The target is a MarR family transcriptional regulator from Eubacteriales, possibly just one domain of it. The site is mostly helical, with some loop residues, and the starting binder is a 76-residue minibinder that meets it with two helices. All structures and outcomes here are computed, and none has been measured in an experiment.

Target: MFNNKIFRNTQSYLEKVLKAYDLSSGTYPYLFILEKNEGISQIQISKEIGNDKAMSARTINKLIEGDFVYRKQDEKDCRAYKLYLTPKAKEIIPEIHEEIQFVINLITEDLSEEEKSATMESLKKIFERTQSLRKMEEL

Starting binder: MSEEEREELKEELRNLAWSTALLFLLRALQFAEKAREYRERGEYDKPYRESKRRFIAYARLSIEIYEDYMEEIERL

Here is the predicted structure of the unmutated complex.
């Protein structure tokens, strides 16, 4: 029953999982970036996600209100803020990872490790090509 | 750390690398589809440009997240 829904609607399942933690498809990327980059500035994480400043500020405020994120004033620039995970966020992120692993591994269970690696290498080559083309268009 | 514990940690990191990277890739494809829908309607204003920007950002994050985990594995 649940496995069939997962096969056909992985994103819908993930949205339900995230909602149980008061998270959404718009908020969780900030947590995953922070997991790897605590102390990143509010401006830098906005650029990483591709949101404009207003969207990121709104999202970050939601995460602060939910006790997932806190910020500290940058010691080198008093107008800049660095972002950090709360203890609550650090406790729930591994649980979210487990849910994601379950779903992703289920839909990709027929792939070998070699196939997974080749997929990511191919994506890297494609992405690098698109970046070169974008630079040509920005003029 | 024993060799067995090291191999267990590497496997854990490979699973995180793949699952997290693919999650971001799937999200990027949703933004690409949204951009295509705007283009099909002839709408090239702010929502179209934002969808394209987010597609690029999430595709890049997918690759960077994967590579960050792979670098972590290499250091073990």
């Amino acid at each position: 029953m649940f496995n069939n829904k997962i096969f056909r609607n992985t994103q819908s399942y993930l949205e339900k999982v995230l909602k149980a933690y008061d998270l959404s498809s718009g908020t969780y990327p900030y947590l995953f970036i922070l997991e790897k980059n605590e102390g990143i500035s509010q401006i830098q994480i906005s650029k990483e996600i591709g949101n404009d400043k207003a969207m990121s500020a709104r999202t970050i405020n939601k995460l602060i209100e939910g006790d997932f994120v806190y910020r500290k004033q940058d010691e080198k620039d008093c107008r800049a803020y660095k972002l950090y995970l709360t203890p609550k966020a650090k406790e729930i992120i591994p649980e979210i990872h487990e849910e994601i692993q379950f779903v992703i591994n289920l839909i990709t269970e027929d792939l070998s490790e070699e196939e997974k690696s080749a997929t990511m290498e191919s994506l890297k080559k494609i992405f690098e090509r698109t970046q070169s083309l974008r630079k040509m268009e920005e003029l | 750390m024993s060799e067995e514990e090291r191999e267990e940690l590497k496997e854990e990191l490979r699973n995180l690398a793949w699952s997290t990277a693919l999650l971001f890739l799937l999200r990027a494809l949703q933004f690409a589809e949204k951009a295509r829908e705007y283009r099909e309607r002839g709408e090239y204003d702010k929502p179209y440009r934002e969808s394209k920007r987010r597609f690029i950002a999430y595709a890049r994050l997918s690759i960077e997240i994967y590579e960050d985990y792979m670098e972590e594995i290499e250091r073990l």

## Mutant 1: position 23

Problem: Leu23, on the binder's first helix, packs against target Tyr28, Phe32 and Ile100. Should we expect Leu23Lys to leave binding intact, or change it?

Solution: Change it, much for the worse, in the prediction. No reliable bound arrangement emerges, probably because burying a charge among these hydrophobic side chains is costly. We keep the starting design.

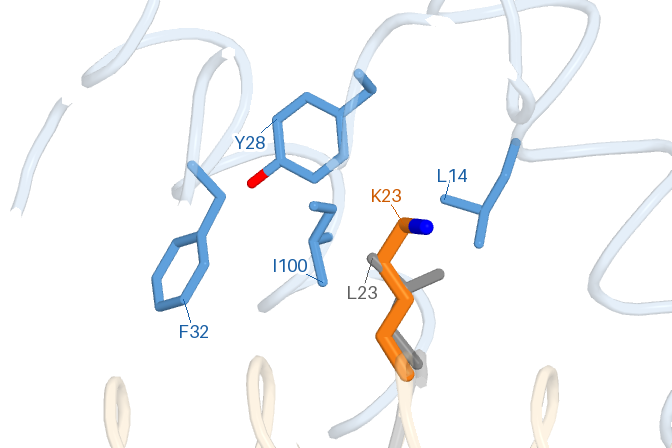
Leu23Lys near target Tyr28, Phe32 and Ile100, with the old side chain gray, the new one orange and target residues blue. Dashes in these pictures mark polar contacts in a single prediction; the description keeps to bonds found in a majority of the models.

## Mutant 2: positions 22, 27, 53 and 58

Problem: On the first helix, Leu22 touches target Ile104 and Arg27 hydrogen-bonds to target Ser25. On the second, Arg53 bonds to the backbone of target Gly50 and Tyr58 rests on target Pro29. Does Leu22Glu/Arg27Ser/Arg53Ser/Tyr58Val reduce predicted binding?

Solution: Yes, sharply, and the binder's placement becomes uncertain. A charge beside Ile104 and the shortening of three large side chains could all contribute. The edits are dropped.

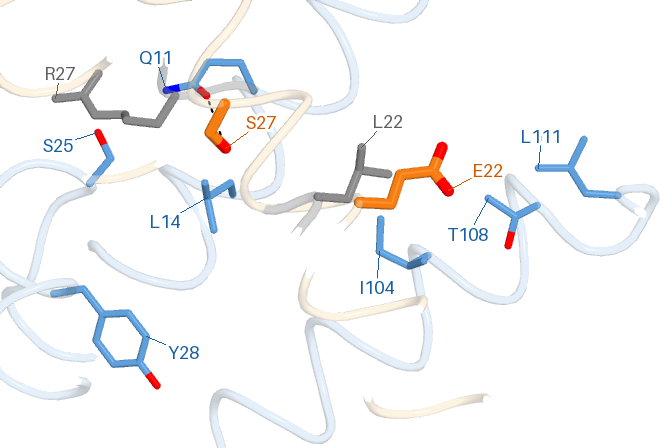
Leu22Glu and Arg27Ser, with target Ser25, Tyr28 and Ile104.

## Mutant 3: position 66

Problem: Tyr66, on the second helix, lies against target Met120. Is Tyr66Ile favourable or unfavourable for modelled binding?

Solution: Unfavourable, so Tyr66 stays. Isoleucine still reaches Met120, but binder Ala21 loses it. Binder Ile56 and Arg60 also leave target Phe127, while binder Leu25 picks it up. Replacing a broad ring with a branched side chain may shift how the helices sit.

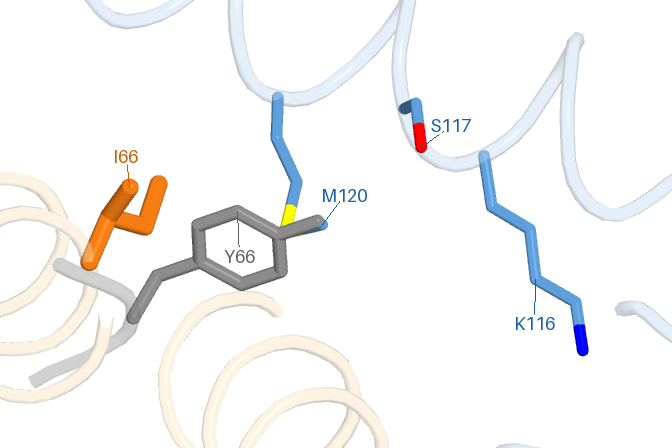
Tyr66Ile beside target Lys116, Ser117 and Met120.

## Mutant 4: positions 23, 27, 54 and 62

Problem: Leu23 and Arg27 have their starting contacts. On the second helix, Arg54 hydrogen-bonds to target Asn51 and Ser62 grazes target Met120. Predicted gain, loss or no change from Leu23Ile/Arg27His/Arg54Tyr/Ser62Ile?

Solution: Loss, and the edits are discarded. Ile23 trades target Tyr28 and Phe32 for Leu14 and Ile104, and His27 bonds to Tyr28. Tyr54 touches Asn51 without a hydrogen bond, and Ile62 remains peripheral. Binder Lys46 loses its salt bridge to target Asp52. No single edit can be blamed.

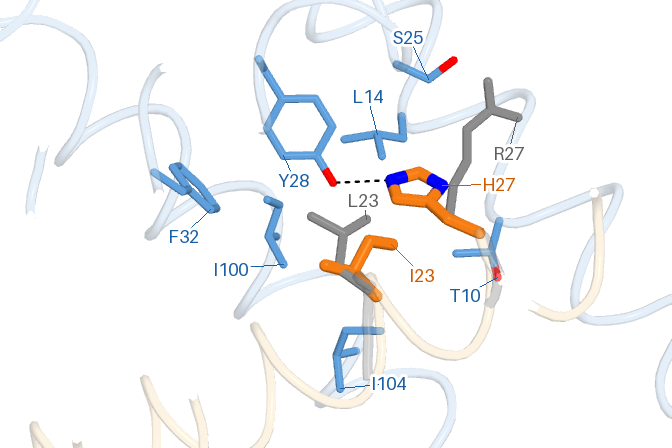
Leu23Ile and Arg27His among target Leu14, Ser25, Tyr28, Phe32, Ile100 and Ile104.

## Mutant 5: position 58

Problem: Tyr58 sits on target Pro29. Is the Tyr58His variant predicted to bind more strongly?

Solution: Yes, it appears to, and it becomes the best design so far. His58 packs against target Ile49 and hydrogen-bonds to its backbone, while binder Arg27 now bonds to the backbone of target Ser25. The smaller ring probably puts a nitrogen where it can satisfy an exposed backbone group.

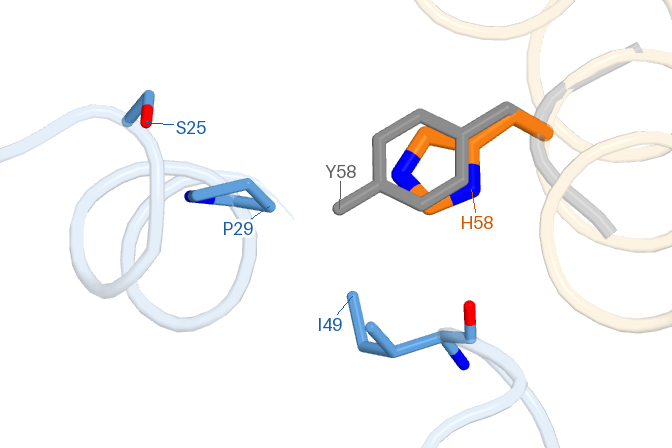
Tyr58His with target Ser25, Pro29 and Ile49.

## Mutant 6: positions 21 and 67

Problem: Ala21, on the first helix, touches target Met120. Glu67, on the second, forms a salt bridge with target Lys124. Should we expect Ala21Leu/Glu67Ile to leave binding intact, or change it?

Solution: It is predicted to weaken binding, so neither edit is kept. Leu21 reaches target Leu123 and Ile67 meets target Phe127, but the salt bridge disappears, as does the hydrogen bond from binder Trp18 to target Thr108. Crowding, the missing charge or both may be responsible.

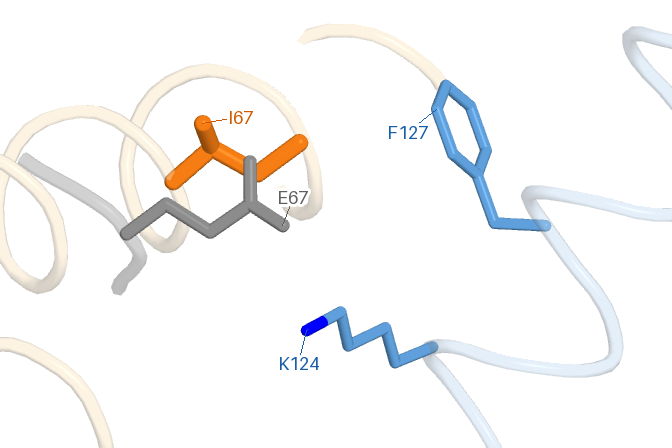
Glu67Ile near target Lys124 and Phe127.

## Mutant 7: positions 25, 29, 50 and 65

Problem: On the first helix, Leu25 touches target Leu123 and Leu29 has no lasting contact. On the second, Glu50 lies near target Asp52 and Ile65 has no regular partner. Does Leu25Ala/Leu29Phe/Glu50Leu/Ile65Thr reduce predicted binding?

Solution: No, it increases it, and all four edits carry forward. Ala25 touches target Phe127, Phe29 meets target Leu123 and Phe127, and Leu50 packs on target Asn51. Thr65 stays out of the interface. Relief of the repulsion with Asp52 and new packing are both plausible causes, which this mutant cannot separate.

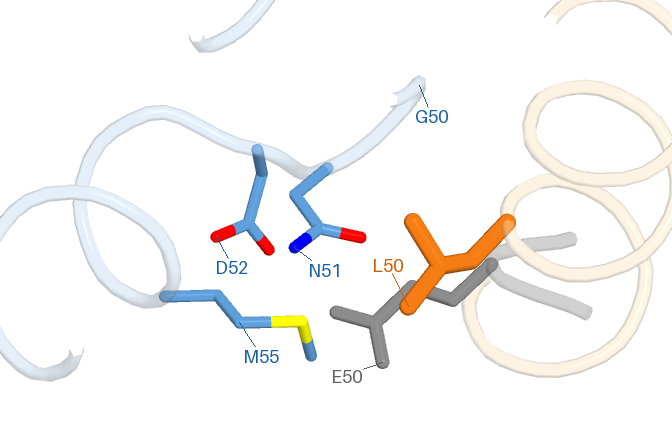
Glu50Leu beside target Gly50, Asn51, Asp52 and Met55.

## Mutant 8: position 63

Problem: Ile63, on the second helix, contacts target Leu123, Lys124 and Phe127. Is Ile63Val favourable or unfavourable in the prediction?

Solution: Neither; it looks neutral, and Ile63 remains. Valine loses Leu123 but holds the other two, which apparently suffices.

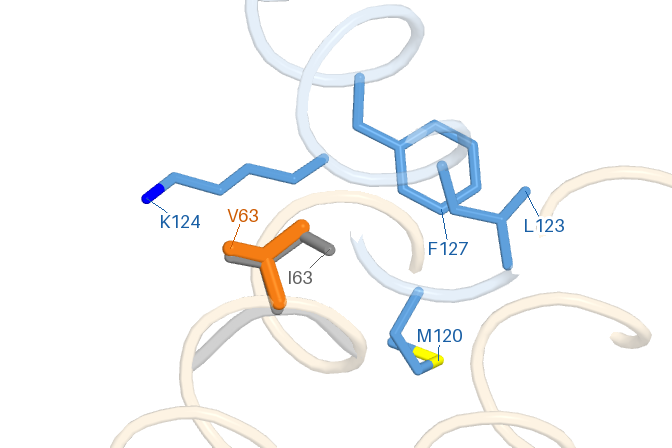
Ile63Val with target Leu123, Lys124 and Phe127.

## Mutant 9: positions 30 and 59

Problem: In the best design so far, Gln30 on the first helix touches target Phe7 and hydrogen-bonds to target Gln11. Ala59, on the second, touches target Phe127. Computed gain, loss or no change from Gln30Arg/Ala59Leu?

Solution: Gain, and both edits are adopted. Arg30 only brushes Gln11, whereas Leu59 packs against target Leu123, Ile126 and Phe127. Binder Ala25 and Phe29 give up Phe127, and binder Arg60 regains it. Fuller hydrophobic packing by Leu59 is a likely explanation, though neither edit is tested alone.

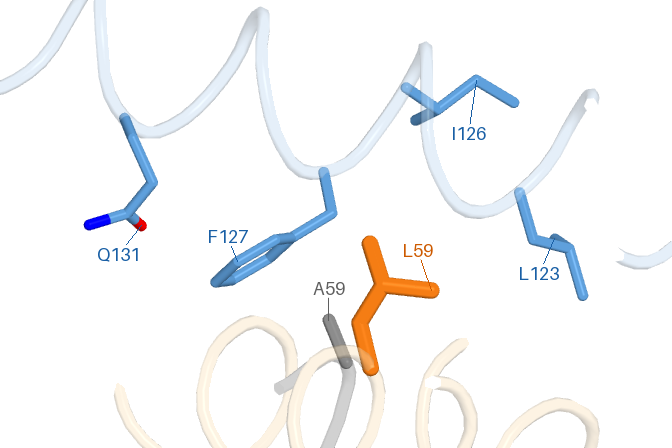
Ala59Leu among target Leu123, Ile126 and Phe127.

## Mutant 10: position 54

Problem: Arg54 now packs on target Gly50 and Met55 and hydrogen-bonds to target Asn51. Is the Arg54Lys variant predicted to bind more strongly?

Solution: No, it appears comparable, so we retain arginine. Lysine loses Met55 but preserves the Gly50 contact and the bond to Asn51, suggesting that either long donor will serve.

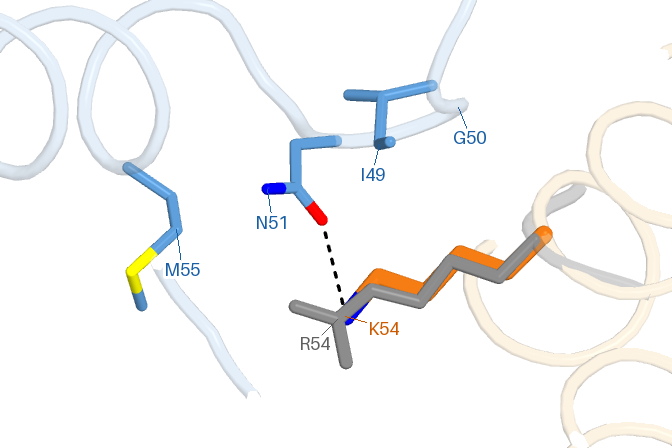
Arg54Lys with target Gly50, Asn51 and Met55.

## Mutant 11: position 57

Problem: Ala57, on the second helix, sits against target Ile49. Should we expect Ala57Phe to leave binding intact, or change it?

Solution: Modelled binding falls steeply, and alanine stays. The ring adds contacts with target Pro29, Ile33 and Glu48, but binder Arg53 and His58 lose their bonds to the backbone of target Asn51 and Ile49. The extra bulk probably wedges the helix away from this loop.

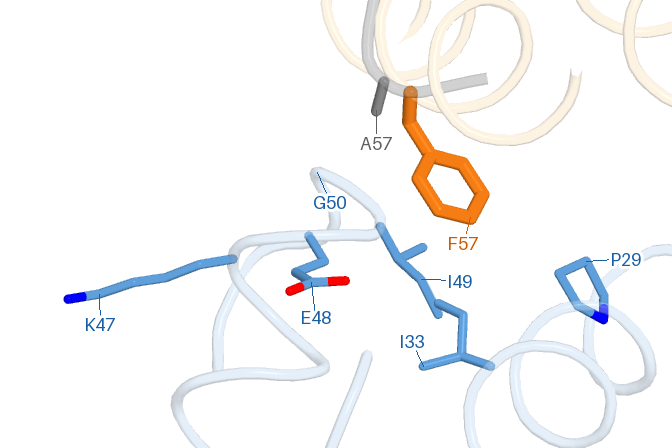
Ala57Phe among target Pro29, Ile33, Glu48 and Ile49.

## Mutant 12: position 67

Problem: Glu67 pairs with target Lys124. Does Glu67Asp reduce predicted binding?

Solution: No, binding holds, with no gain to justify a switch. Aspartate keeps the salt bridge, so charge seems to matter more here than length.

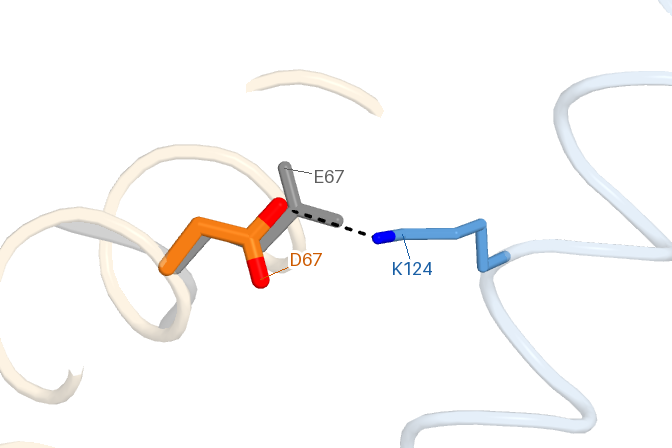
Glu67Asp beside target Lys124.

## Mutant 13: position 29

Problem: Phe29 rests on target Leu123. Is Phe29Asn favourable or unfavourable for computed binding?

Solution: Neither, and the design is left as it is. Asparagine finds no stable partner, so the ring seems dispensable, perhaps because binder Leu59 and Ile63 also cover Leu123.

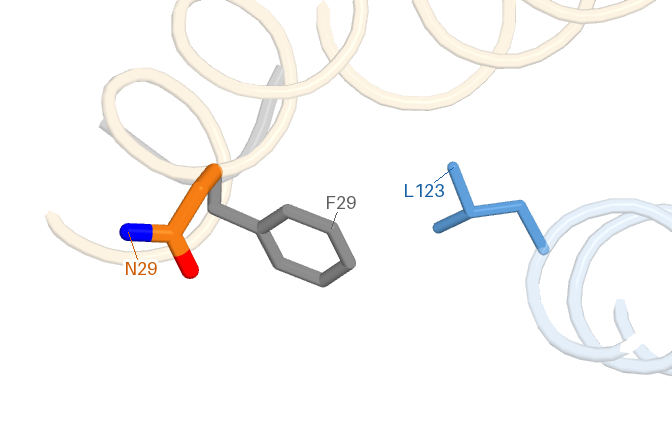
Phe29Asn near target Leu123.

## Mutant 14: position 24

Problem: Phe24, on the first helix, packs against target Phe32. Predicted gain, loss or no change from Phe24Met?

Solution: Loss, so Phe24 is kept. Methionine still touches Phe32, but binder Thr20 no longer does, and binder Ala57 leaves target Ile49. A rigid ring may seat the binder better than a flexible chain.

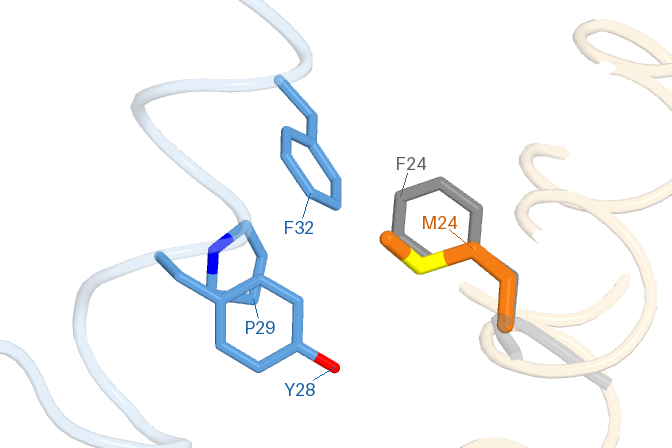
Phe24Met with target Tyr28, Pro29 and Phe32.

## Mutant 15: position 60

Problem: Arg60, on the second helix, lies on target Phe127. Is the Arg60Lys variant predicted to bind more strongly?

Solution: No, it looks about the same, and arginine remains. Lysine makes the same contact, presumably because both offer the ring a long hydrocarbon stem.

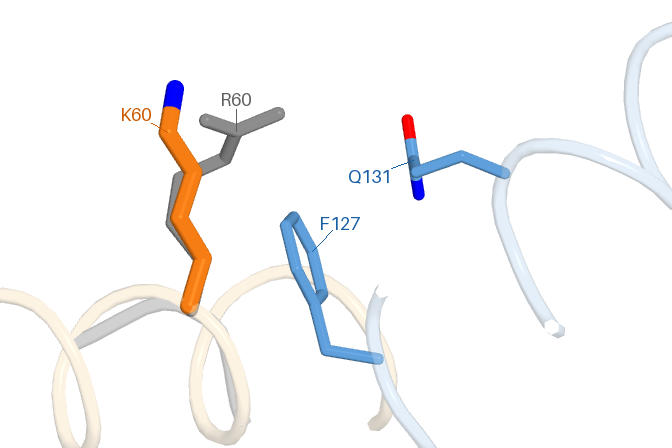
Arg60Lys near target Phe127 and Gln131.

## Mutant 16: positions 19 and 29

Problem: On the first helix, Ser19 nestles against target Ile100, Gln101 and Ile104, and Phe29 touches target Leu123. Should we expect Ser19Glu/Phe29Met to leave binding intact, or change it?

Solution: Change it, for the worse, in the prediction, so both edits are dropped. Glu19 gains a hydrogen bond to target His97 but loses Ile104, and Met29 has no consistent contact. Since position 29 tolerated asparagine, the larger, charged Glu19 is the likelier cause, though it is not isolated.

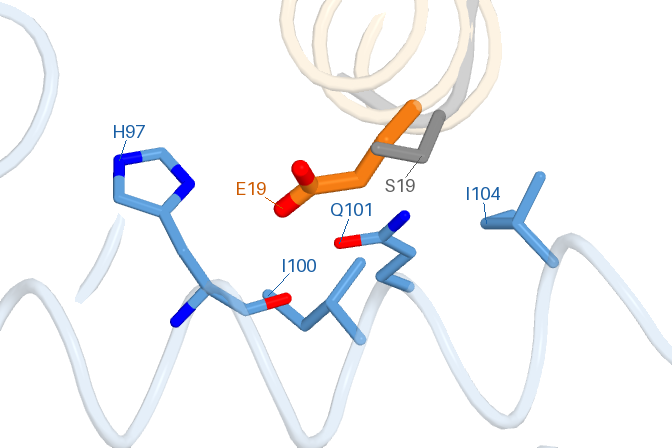
Ser19Glu among target His97, Ile100, Gln101 and Ile104.

## What this target wants

The best design overall is mutant 9, carrying Leu25Ala/Leu29Phe/Gln30Arg/Glu50Leu/Tyr58His/Ala59Leu/Ile65Thr. It is predicted to bind far better than the start, with a confidently modelled interface.

Final binder: MSEEEREELKEELRNLAWSTALLFALRAFRFAEKAREYRERGEYDKPYRLSKRRFIAHLRLSIETYEDYMEEIERL

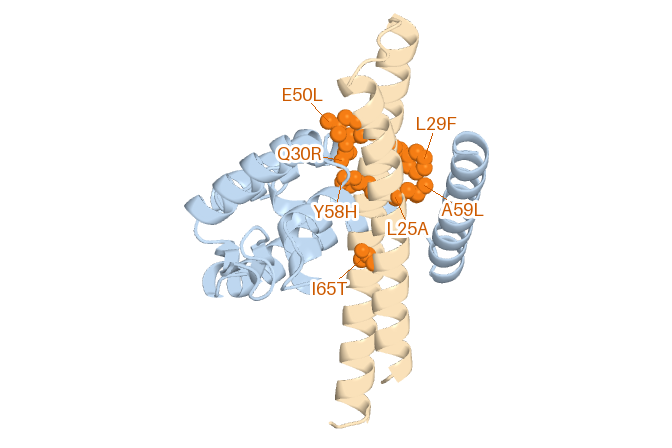
The whole final complex, with the target pale blue, the binder pale orange and side chains that differ from the start as orange spheres.

On the binder's first helix, the predictions favor leucine at 23 against target Tyr28 and Ile100, an aromatic ring at 24 against target Phe32 and, less certainly, small residues at 19 and 21. Trp18, never edited, spans a broad patch from target Thr108 to Met120.

On the second helix, they favor alanine at 57 beside hydrogen-bonding Arg53, Arg54 and His58, which hold target Ile49 through Asn51. Hydrophobic side chains at 59 and 63 cover target Leu123 and Phe127, Tyr66 suits target Met120, and an acid at 67 pairs with target Lys124. Leucine appears preferable to glutamate at 50, although it arrived with other edits. Conservative swaps are tolerated at 54, 60, 63 and 67, and the ring at 29 is optional.

The predictions argue most strongly against a buried charge at 23 and bulk at 57, and also against giving up the rings at 24 and 66.